Nanobody variants against the SH2 domain of human Src-like-adapter

Target SH2 domain: WLFEGLGRDKAEELLQLPDTKVGSFMIRESETKKGFYSLSVRHRQVKHYRIFRLPNNWYYISPRLTFQCLEDLVNHYSEVADGLCCVLTTPC

Starting nanobody, numbered sequentially along the chain: EVQLLESGGGEVQPGGSLRLSCAASGFRVRDYIMSWYRQAPGKQREWVSYILGEGGTSYAESVKGRFTISRDNAKNTLYLQMSSLRAEDTAVYYCAKVVEYRDPKGDWGQKLVWGQGTLVTVKP

Every structure and effect described here comes from a computed prediction, not a measurement.

1. With valine in place of Ile33, in the binder's CDR1, the design ranked about the same. Valine is one carbon smaller but kept isoleucine's packing against target Leu54, Tyr60 and Pro63. Elsewhere, two hydrogen bonds to target Tyr60 were lost while other contacts formed, including a backbone hydrogen bond to target Pro63, so the changes may have balanced out. The starting sequence remained the working design.

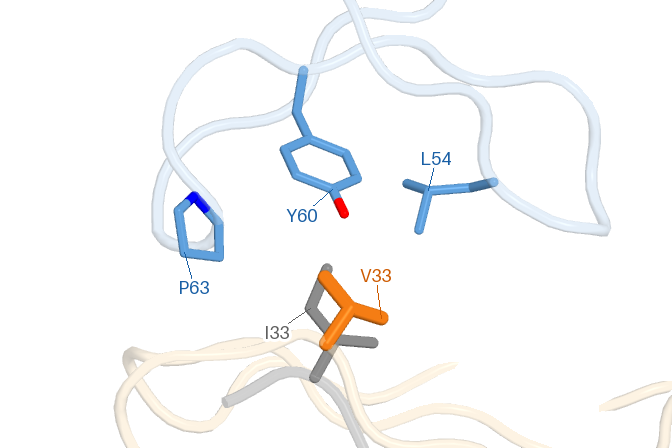
Valine in place of Ile33 beside target Leu54, Tyr60 and Pro63, with the old side chain gray, the new one orange and the target's residues blue. Each close-up shows one of several predicted models, with close polar atoms joined by dashes; the text counts only contacts that most of the models share.

2. Leucine in place of Glu100, in CDR3, had a negative predicted effect. The glutamate had rested on Phe52 and Tyr60, two aromatic residues in the target's strands, and hydrogen-bonded to the tyrosine. Leucine cannot make that bond, a possible cause, but the variant's placement was too uncertain to tell.

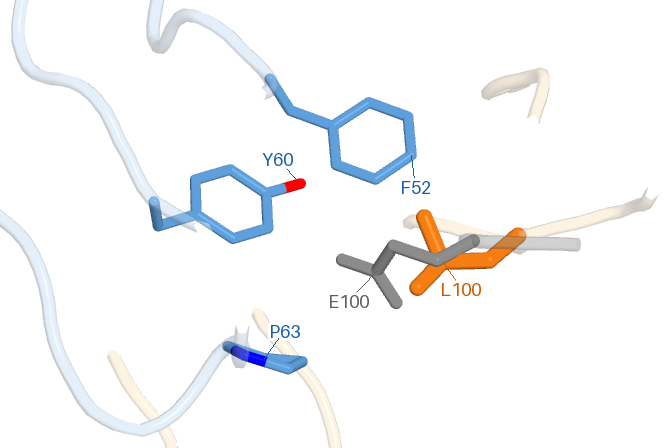
Leucine in place of Glu100, with target Phe52, Tyr60 and Pro63.

3. Threonine in place of Arg28, isoleucine in place of Glu100 and arginine in place of Lys105 together ranked worse. No reliable complex emerged. Of the three original residues, only Glu100 had steady target contacts, making its replacement the likeliest cause, though not an isolated one.

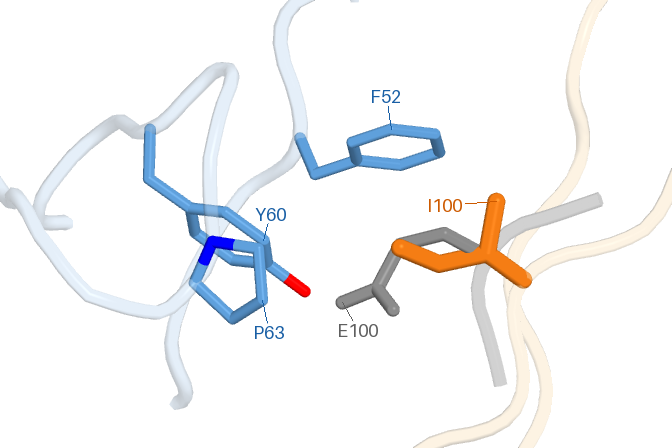
Isoleucine in place of Glu100, with target Phe52, Tyr60 and Pro63.

4. Leucine in place of Gly53, in CDR2, brought a predicted gain. Glycine had only grazed target Pro63, whereas leucine packed against both Pro63 and Arg64 in that target loop. The added nonpolar surface presumably outweighed the loss of packing between binder Glu54 and target Arg64. Leu53 joined the working design.

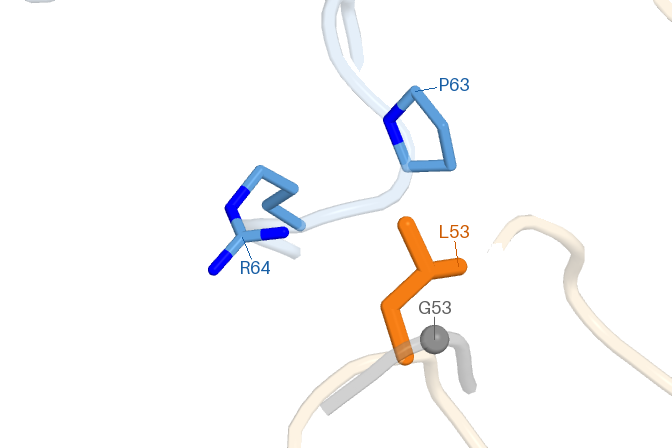
Leucine in place of Gly53, with target Pro63 and Arg64.

5. Leucine in place of Glu100, now alongside binder Leu53, ranked worse. It lay against target Phe52, Tyr60 and Pro63 but gave up the hydrogen bond to Tyr60. Binder Gln110 also lost its bond to the backbone of target Arg53, and binder Trp108 its packing on target Arg50. The extra nonpolar contact apparently did not repay these losses.

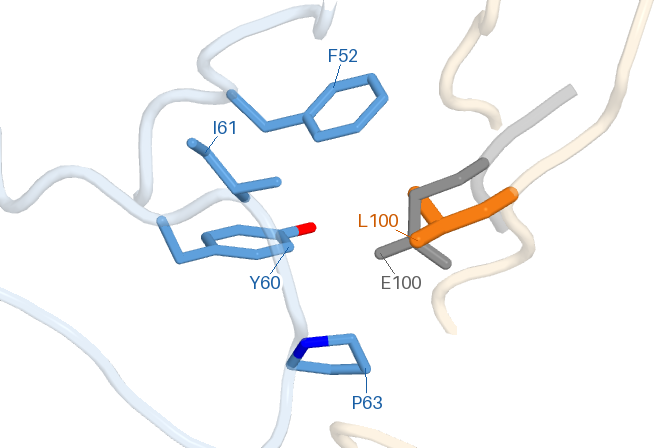
Leucine in place of Glu100, with target Phe52, Tyr60, Ile61 and Pro63.

6. The predicted effect of glutamine in place of Gly109, in CDR3, was positive. Glycine had brushed target Phe52, and glutamine added only a faint touch on target Arg50, so the contacts do not explain the result. Replacing a flexible glycine may have steadied the loop. Gln109 was carried forward.

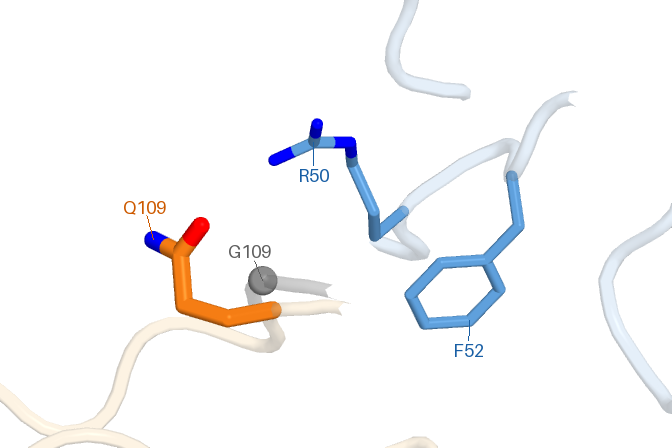
Glutamine in place of Gly109, with target Arg50 and Phe52.

7. Tyrosine in place of Leu53, with tryptophan in place of both Glu100 and Gln110, gave a large predicted loss. The mutations removed two side chains that had hydrogen-bonded to target Tyr60, one also to the backbone of target Arg53. Three bulky rings may have crowded the site too, but there was no dependable structure to check.

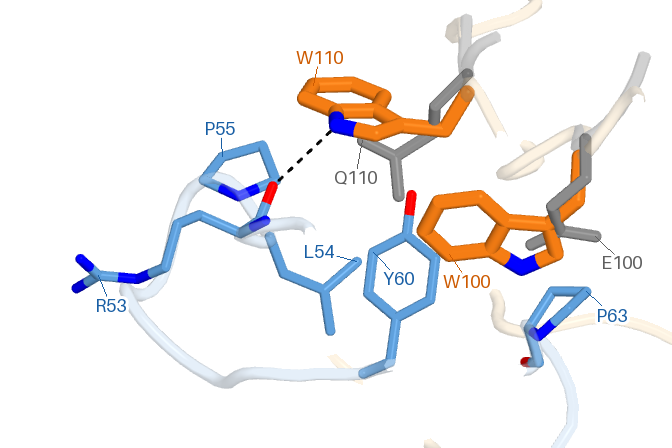
Tryptophan in place of Glu100 and Gln110, with target Arg53, Leu54, Pro55, Tyr60 and Pro63, the old binder overlaid on the new pose.

8. Serine in place of Trp108, in CDR3, left the ranking essentially unchanged. Serine still packed against target Arg50, but the backbone hydrogen bond to it and the packing on target Phe52 were gone. New packing by binder Glu54 and Glu100 may have compensated, although binder Arg102 also drew near the like-charged target Arg8. The large ring seemed dispensable here, but the working design kept it.

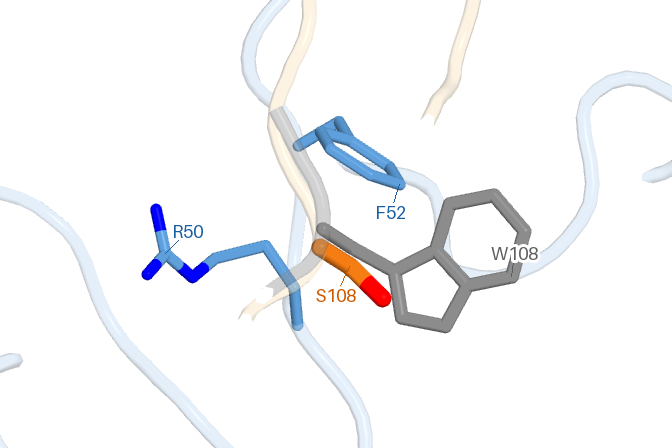
Serine in place of Trp108, with target Arg50 and Phe52.

9. A variant with methionine in place of Glu54, tyrosine in place of Glu100 and glutamate in place of Gln110 ranked far worse. It could not be placed reliably on the target. Binder Glu54 had only skimmed target Arg64, so suspicion fell mainly on the two CDR3 mutations, which changed both hydrogen-bond partners of target Tyr60.

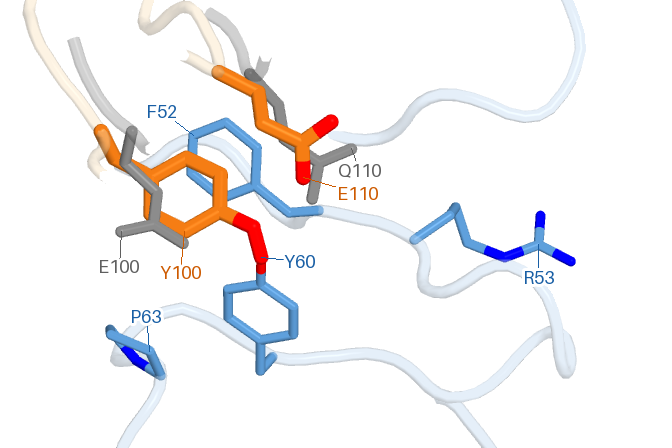
Tyrosine in place of Glu100 and glutamate in place of Gln110, with target Phe52, Arg53, Tyr60 and Pro63.

10. Glutamine in place of both Ile33 and Leu53, plus arginine in place of Glu100, had a strongly negative predicted effect. Two nonpolar side chains that had covered target Pro63 became polar, and the charge beside target Tyr60 was reversed. Either change could suit this largely nonpolar patch poorly, but the uncertain complex did not distinguish them.

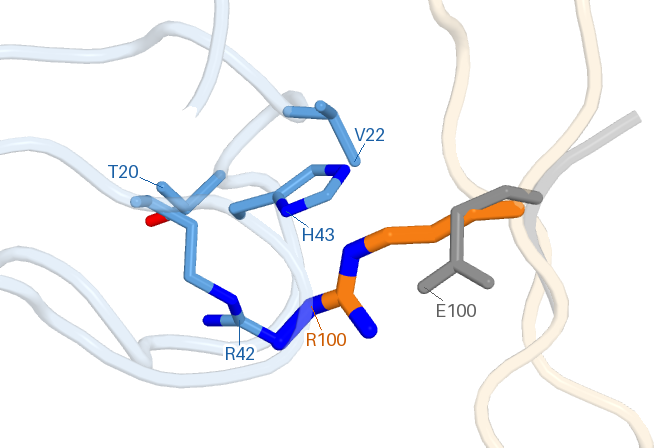
Arginine in place of Glu100, with target Thr20, Val22, Arg42 and His43, the old binder overlaid on the new pose.

11. Combining serine in place of Arg30, leucine in place of Glu100 and glycine in place of Gln109 produced a predicted loss. Binder position 30 had no steady contact either way. Leucine again traded the hydrogen bond to target Tyr60 for packing on Pro63, and binder Trp108 lost its hold on target Arg50. Trials 5 and 6 suggested that both CDR3 mutations contributed.

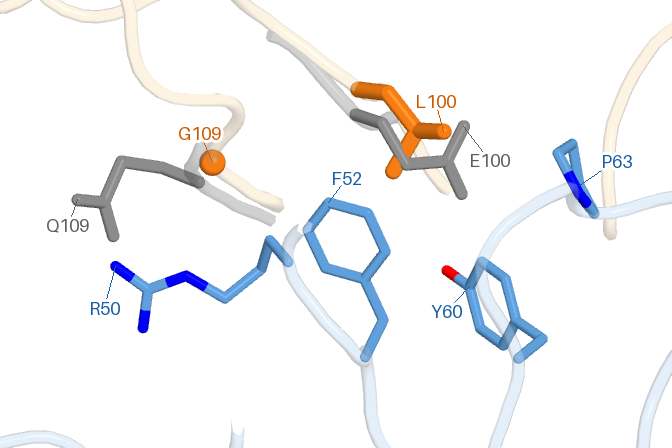
Leucine in place of Glu100 and glycine in place of Gln109, with target Arg50, Phe52, Tyr60 and Pro63.

12. With alanine in place of Ser58, leucine in place of Val98 and leucine in place of Glu100, the design ranked slightly better. Alanine, in CDR2, gave up a hydrogen bond to target Asn56. In CDR3, Leu98 lightly touched target Leu54 and Tyr60, where binder Ile33 no longer packed, and Leu100 covered target Phe52, Tyr60 and Pro63. Since Leu100 alone had ranked worse, its value probably depended on its surroundings, though no single mutation could be credited. All three entered the working design.

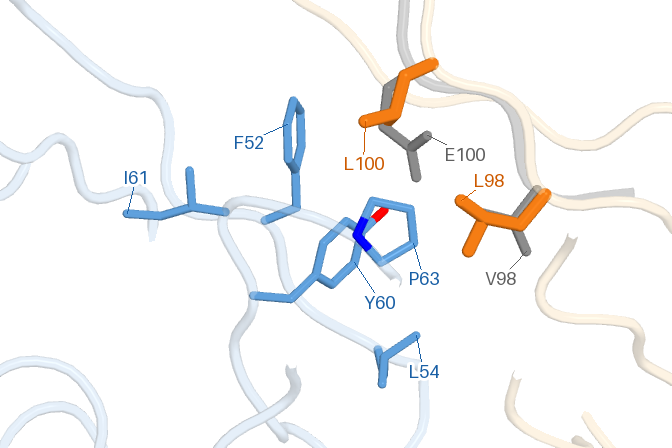
Leucine in place of Glu100 and Val98, with target Phe52, Leu54, Tyr60, Ile61 and Pro63.

13. Glutamate in place of Gln109 was predicted to be about neutral. A glancing contact with target Arg50 became a salt bridge, but binder Leu100 stopped packing on target Pro63, and binder Trp108 on target Phe52. The charge pair may merely have offset the lost packing, and Gln109 stayed.

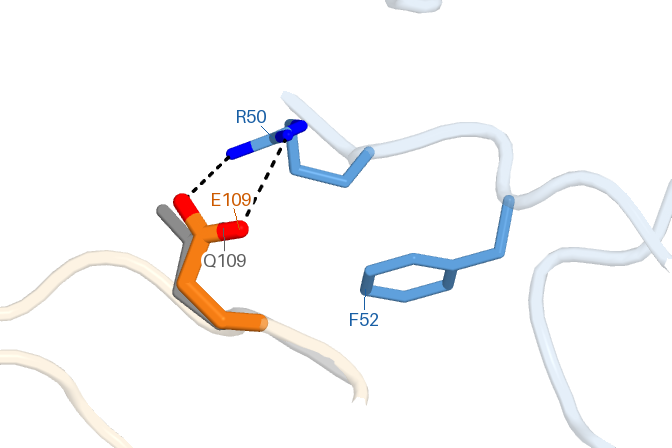
Glutamate in place of Gln109, with target Arg50 and Phe52.

14. Glycine in place of Leu52, asparagine in place of Trp108 and methionine in place of Gln110 ranked far worse as a set. The modelled complex was unreliable. Binder Leu52 had made only light contacts and Trp108 had earlier tolerated serine, so one plausible cause was methionine's inability to reproduce the hydrogen bonds to target Arg53 and Tyr60.

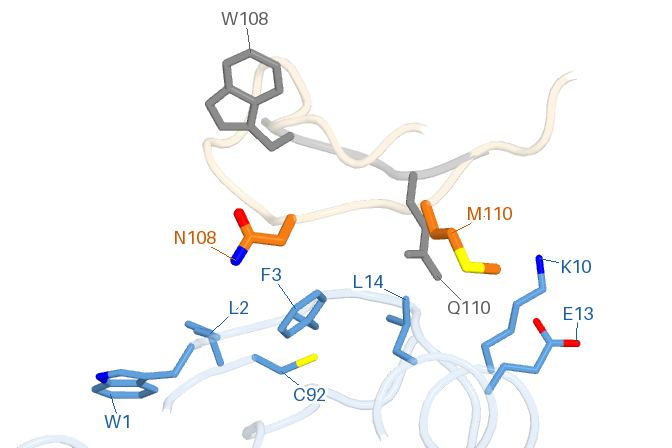
Methionine in place of Gln110 and asparagine in place of Trp108, with target residues including Trp1, Phe3, Lys10 and Leu14, the old binder overlaid on the new pose.

15. Glycine in place of Ala58, phenylalanine in place of Leu100 and aspartate in place of Leu112 led to a large predicted loss. Binder Ala58 had scarcely reached target Asn56, and binder Leu112 had no lasting target contact. Phenylalanine may have been too bulky beside target Phe52 and Tyr60, or the other mutations may have unsettled the binder's loops; no trustworthy pose was available to decide.

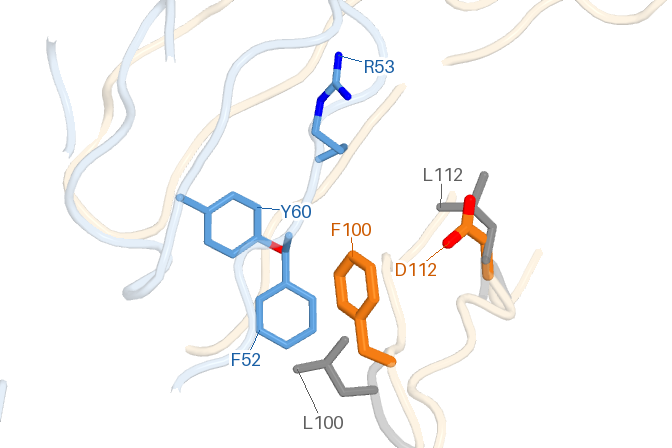
Phenylalanine in place of Leu100 and aspartate in place of Leu112, with target Phe52, Arg53 and Tyr60, the old binder overlaid on the new pose.

16. Valine in place of Leu53 ranked about level with the working design. Both side chains packed against target Arg64, suggesting that a smaller aliphatic group was enough to reach this loop. Leu53 was retained.

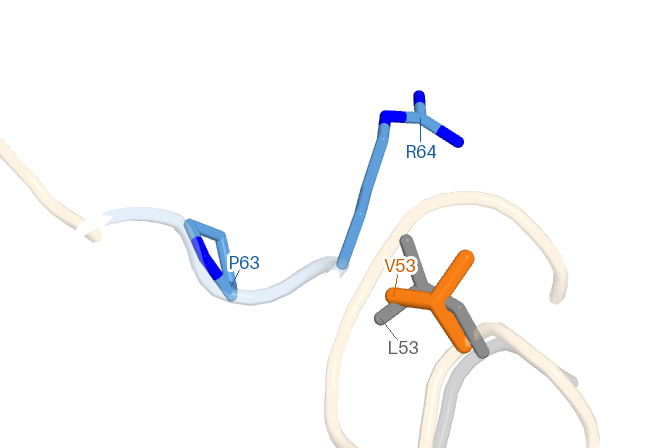
Valine in place of Leu53, with target Pro63 and Arg64.

17. For valine in place of Ile33, isoleucine in place of Gly56 and leucine in place of Gln109, the predicted effect was negative. Binder Val33 and Leu109 met the target only lightly, and Ile56 found no steady partner. Binder Leu53, Leu100 and Trp108 each lost packing as well, suggesting a general loosening that could not be assigned to one mutation.

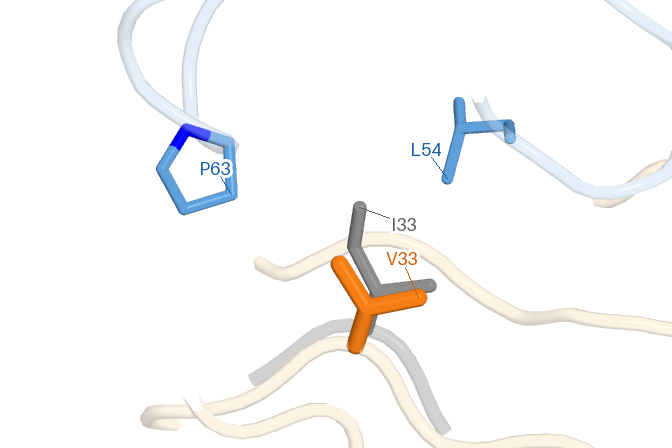
Valine in place of Ile33, with target Leu54 and Pro63.

18. Threonine in place of Glu54, arginine in place of Lys105 and glutamate in place of Gln109 made little predicted difference. Binder Glu109 again formed a salt bridge with target Arg50, but the bridge from binder Asp107 to target Arg8 disappeared, along with some CDR3 packing. Binder Arg105 sat near the similarly positive target Lys33, while the threonine just reached target Arg64. These effects may have cancelled, and none of the mutations was kept.

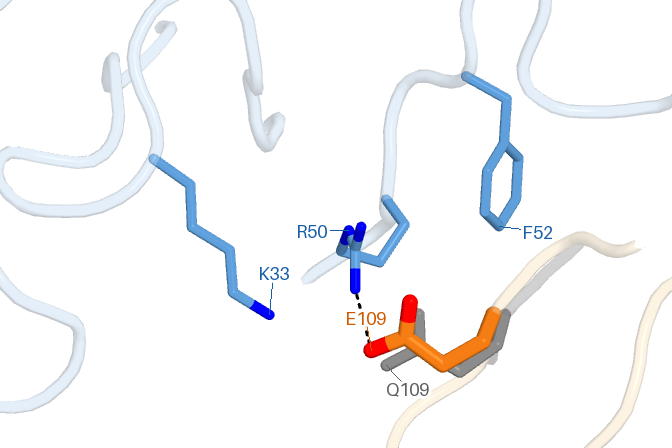
Glutamate in place of Gln109, with target Lys33, Arg50 and Phe52.

19. Glutamate in place of Gln110 ranked about the same. Similar in shape, it preserved the packing on target Phe52 and the hydrogen bond to Tyr60, but lost the bond to the backbone of target Arg53, probably because it lacks glutamine's amide donor. That bond therefore appeared expendable in this setting. The working design kept Gln110.

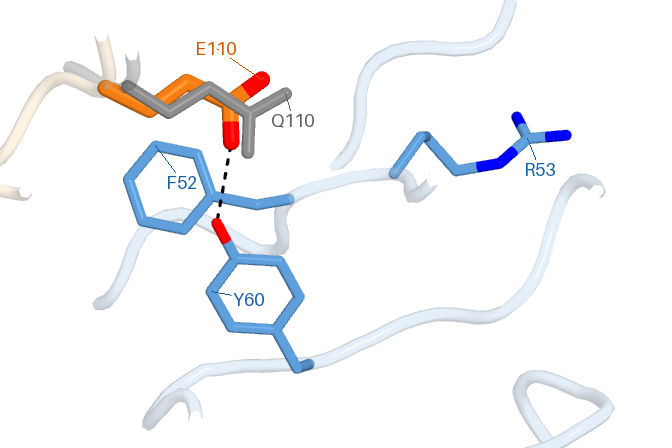
Glutamate in place of Gln110, with target Phe52, Arg53 and Tyr60.

The best design overall came from trial 12 and carried Leu53, Ala58, Leu98, Leu100 and Gln109. It ranked far better than the start, and its interface was predicted with moderate confidence.

Final nanobody: EVQLLESGGGEVQPGGSLRLSCAASGFRVRDYIMSWYRQAPGKQREWVSYILLEGGTAYAESVKGRFTISRDNAKNTLYLQMSSLRAEDTAVYYCAKLVLYRDPKGDWQQKLVWGQGTLVTVKP

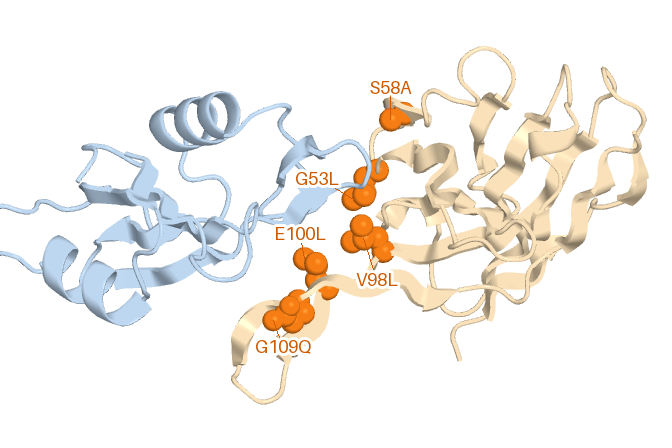
The whole final complex, with the target pale blue, the binder pale orange and the side chains that differ from the start as orange spheres.

The predictions favored a binder that covered the target's strand residues Phe52, Leu54 and Tyr60 and the loop at Pro63 and Arg64. Medium-sized aliphatic side chains suited this surface, with isoleucine or valine at binder position 33 and leucine or valine at 53. At binder position 100, glutamate was preferred until leucine arrived together with Ala58 and Leu98. Binder position 110 accepted glutamine or glutamate, both able to hydrogen-bond to target Tyr60. At binder position 109, glutamine ranked above glycine, and glutamate's salt bridge added no net gain.

Around this center, binder Trp47 and Tyr50 packed against target Pro55 and Asn56, and binder Asp107 paired with Arg8 in a target helix, though none of the three was varied. The predictions argued against combinations that put an aromatic residue or arginine at binder position 100, made positions 33 and 53 polar together, or placed methionine or tryptophan at 110. Each of those warnings came from several simultaneous mutations, so it applies more firmly to the combination than to any one residue.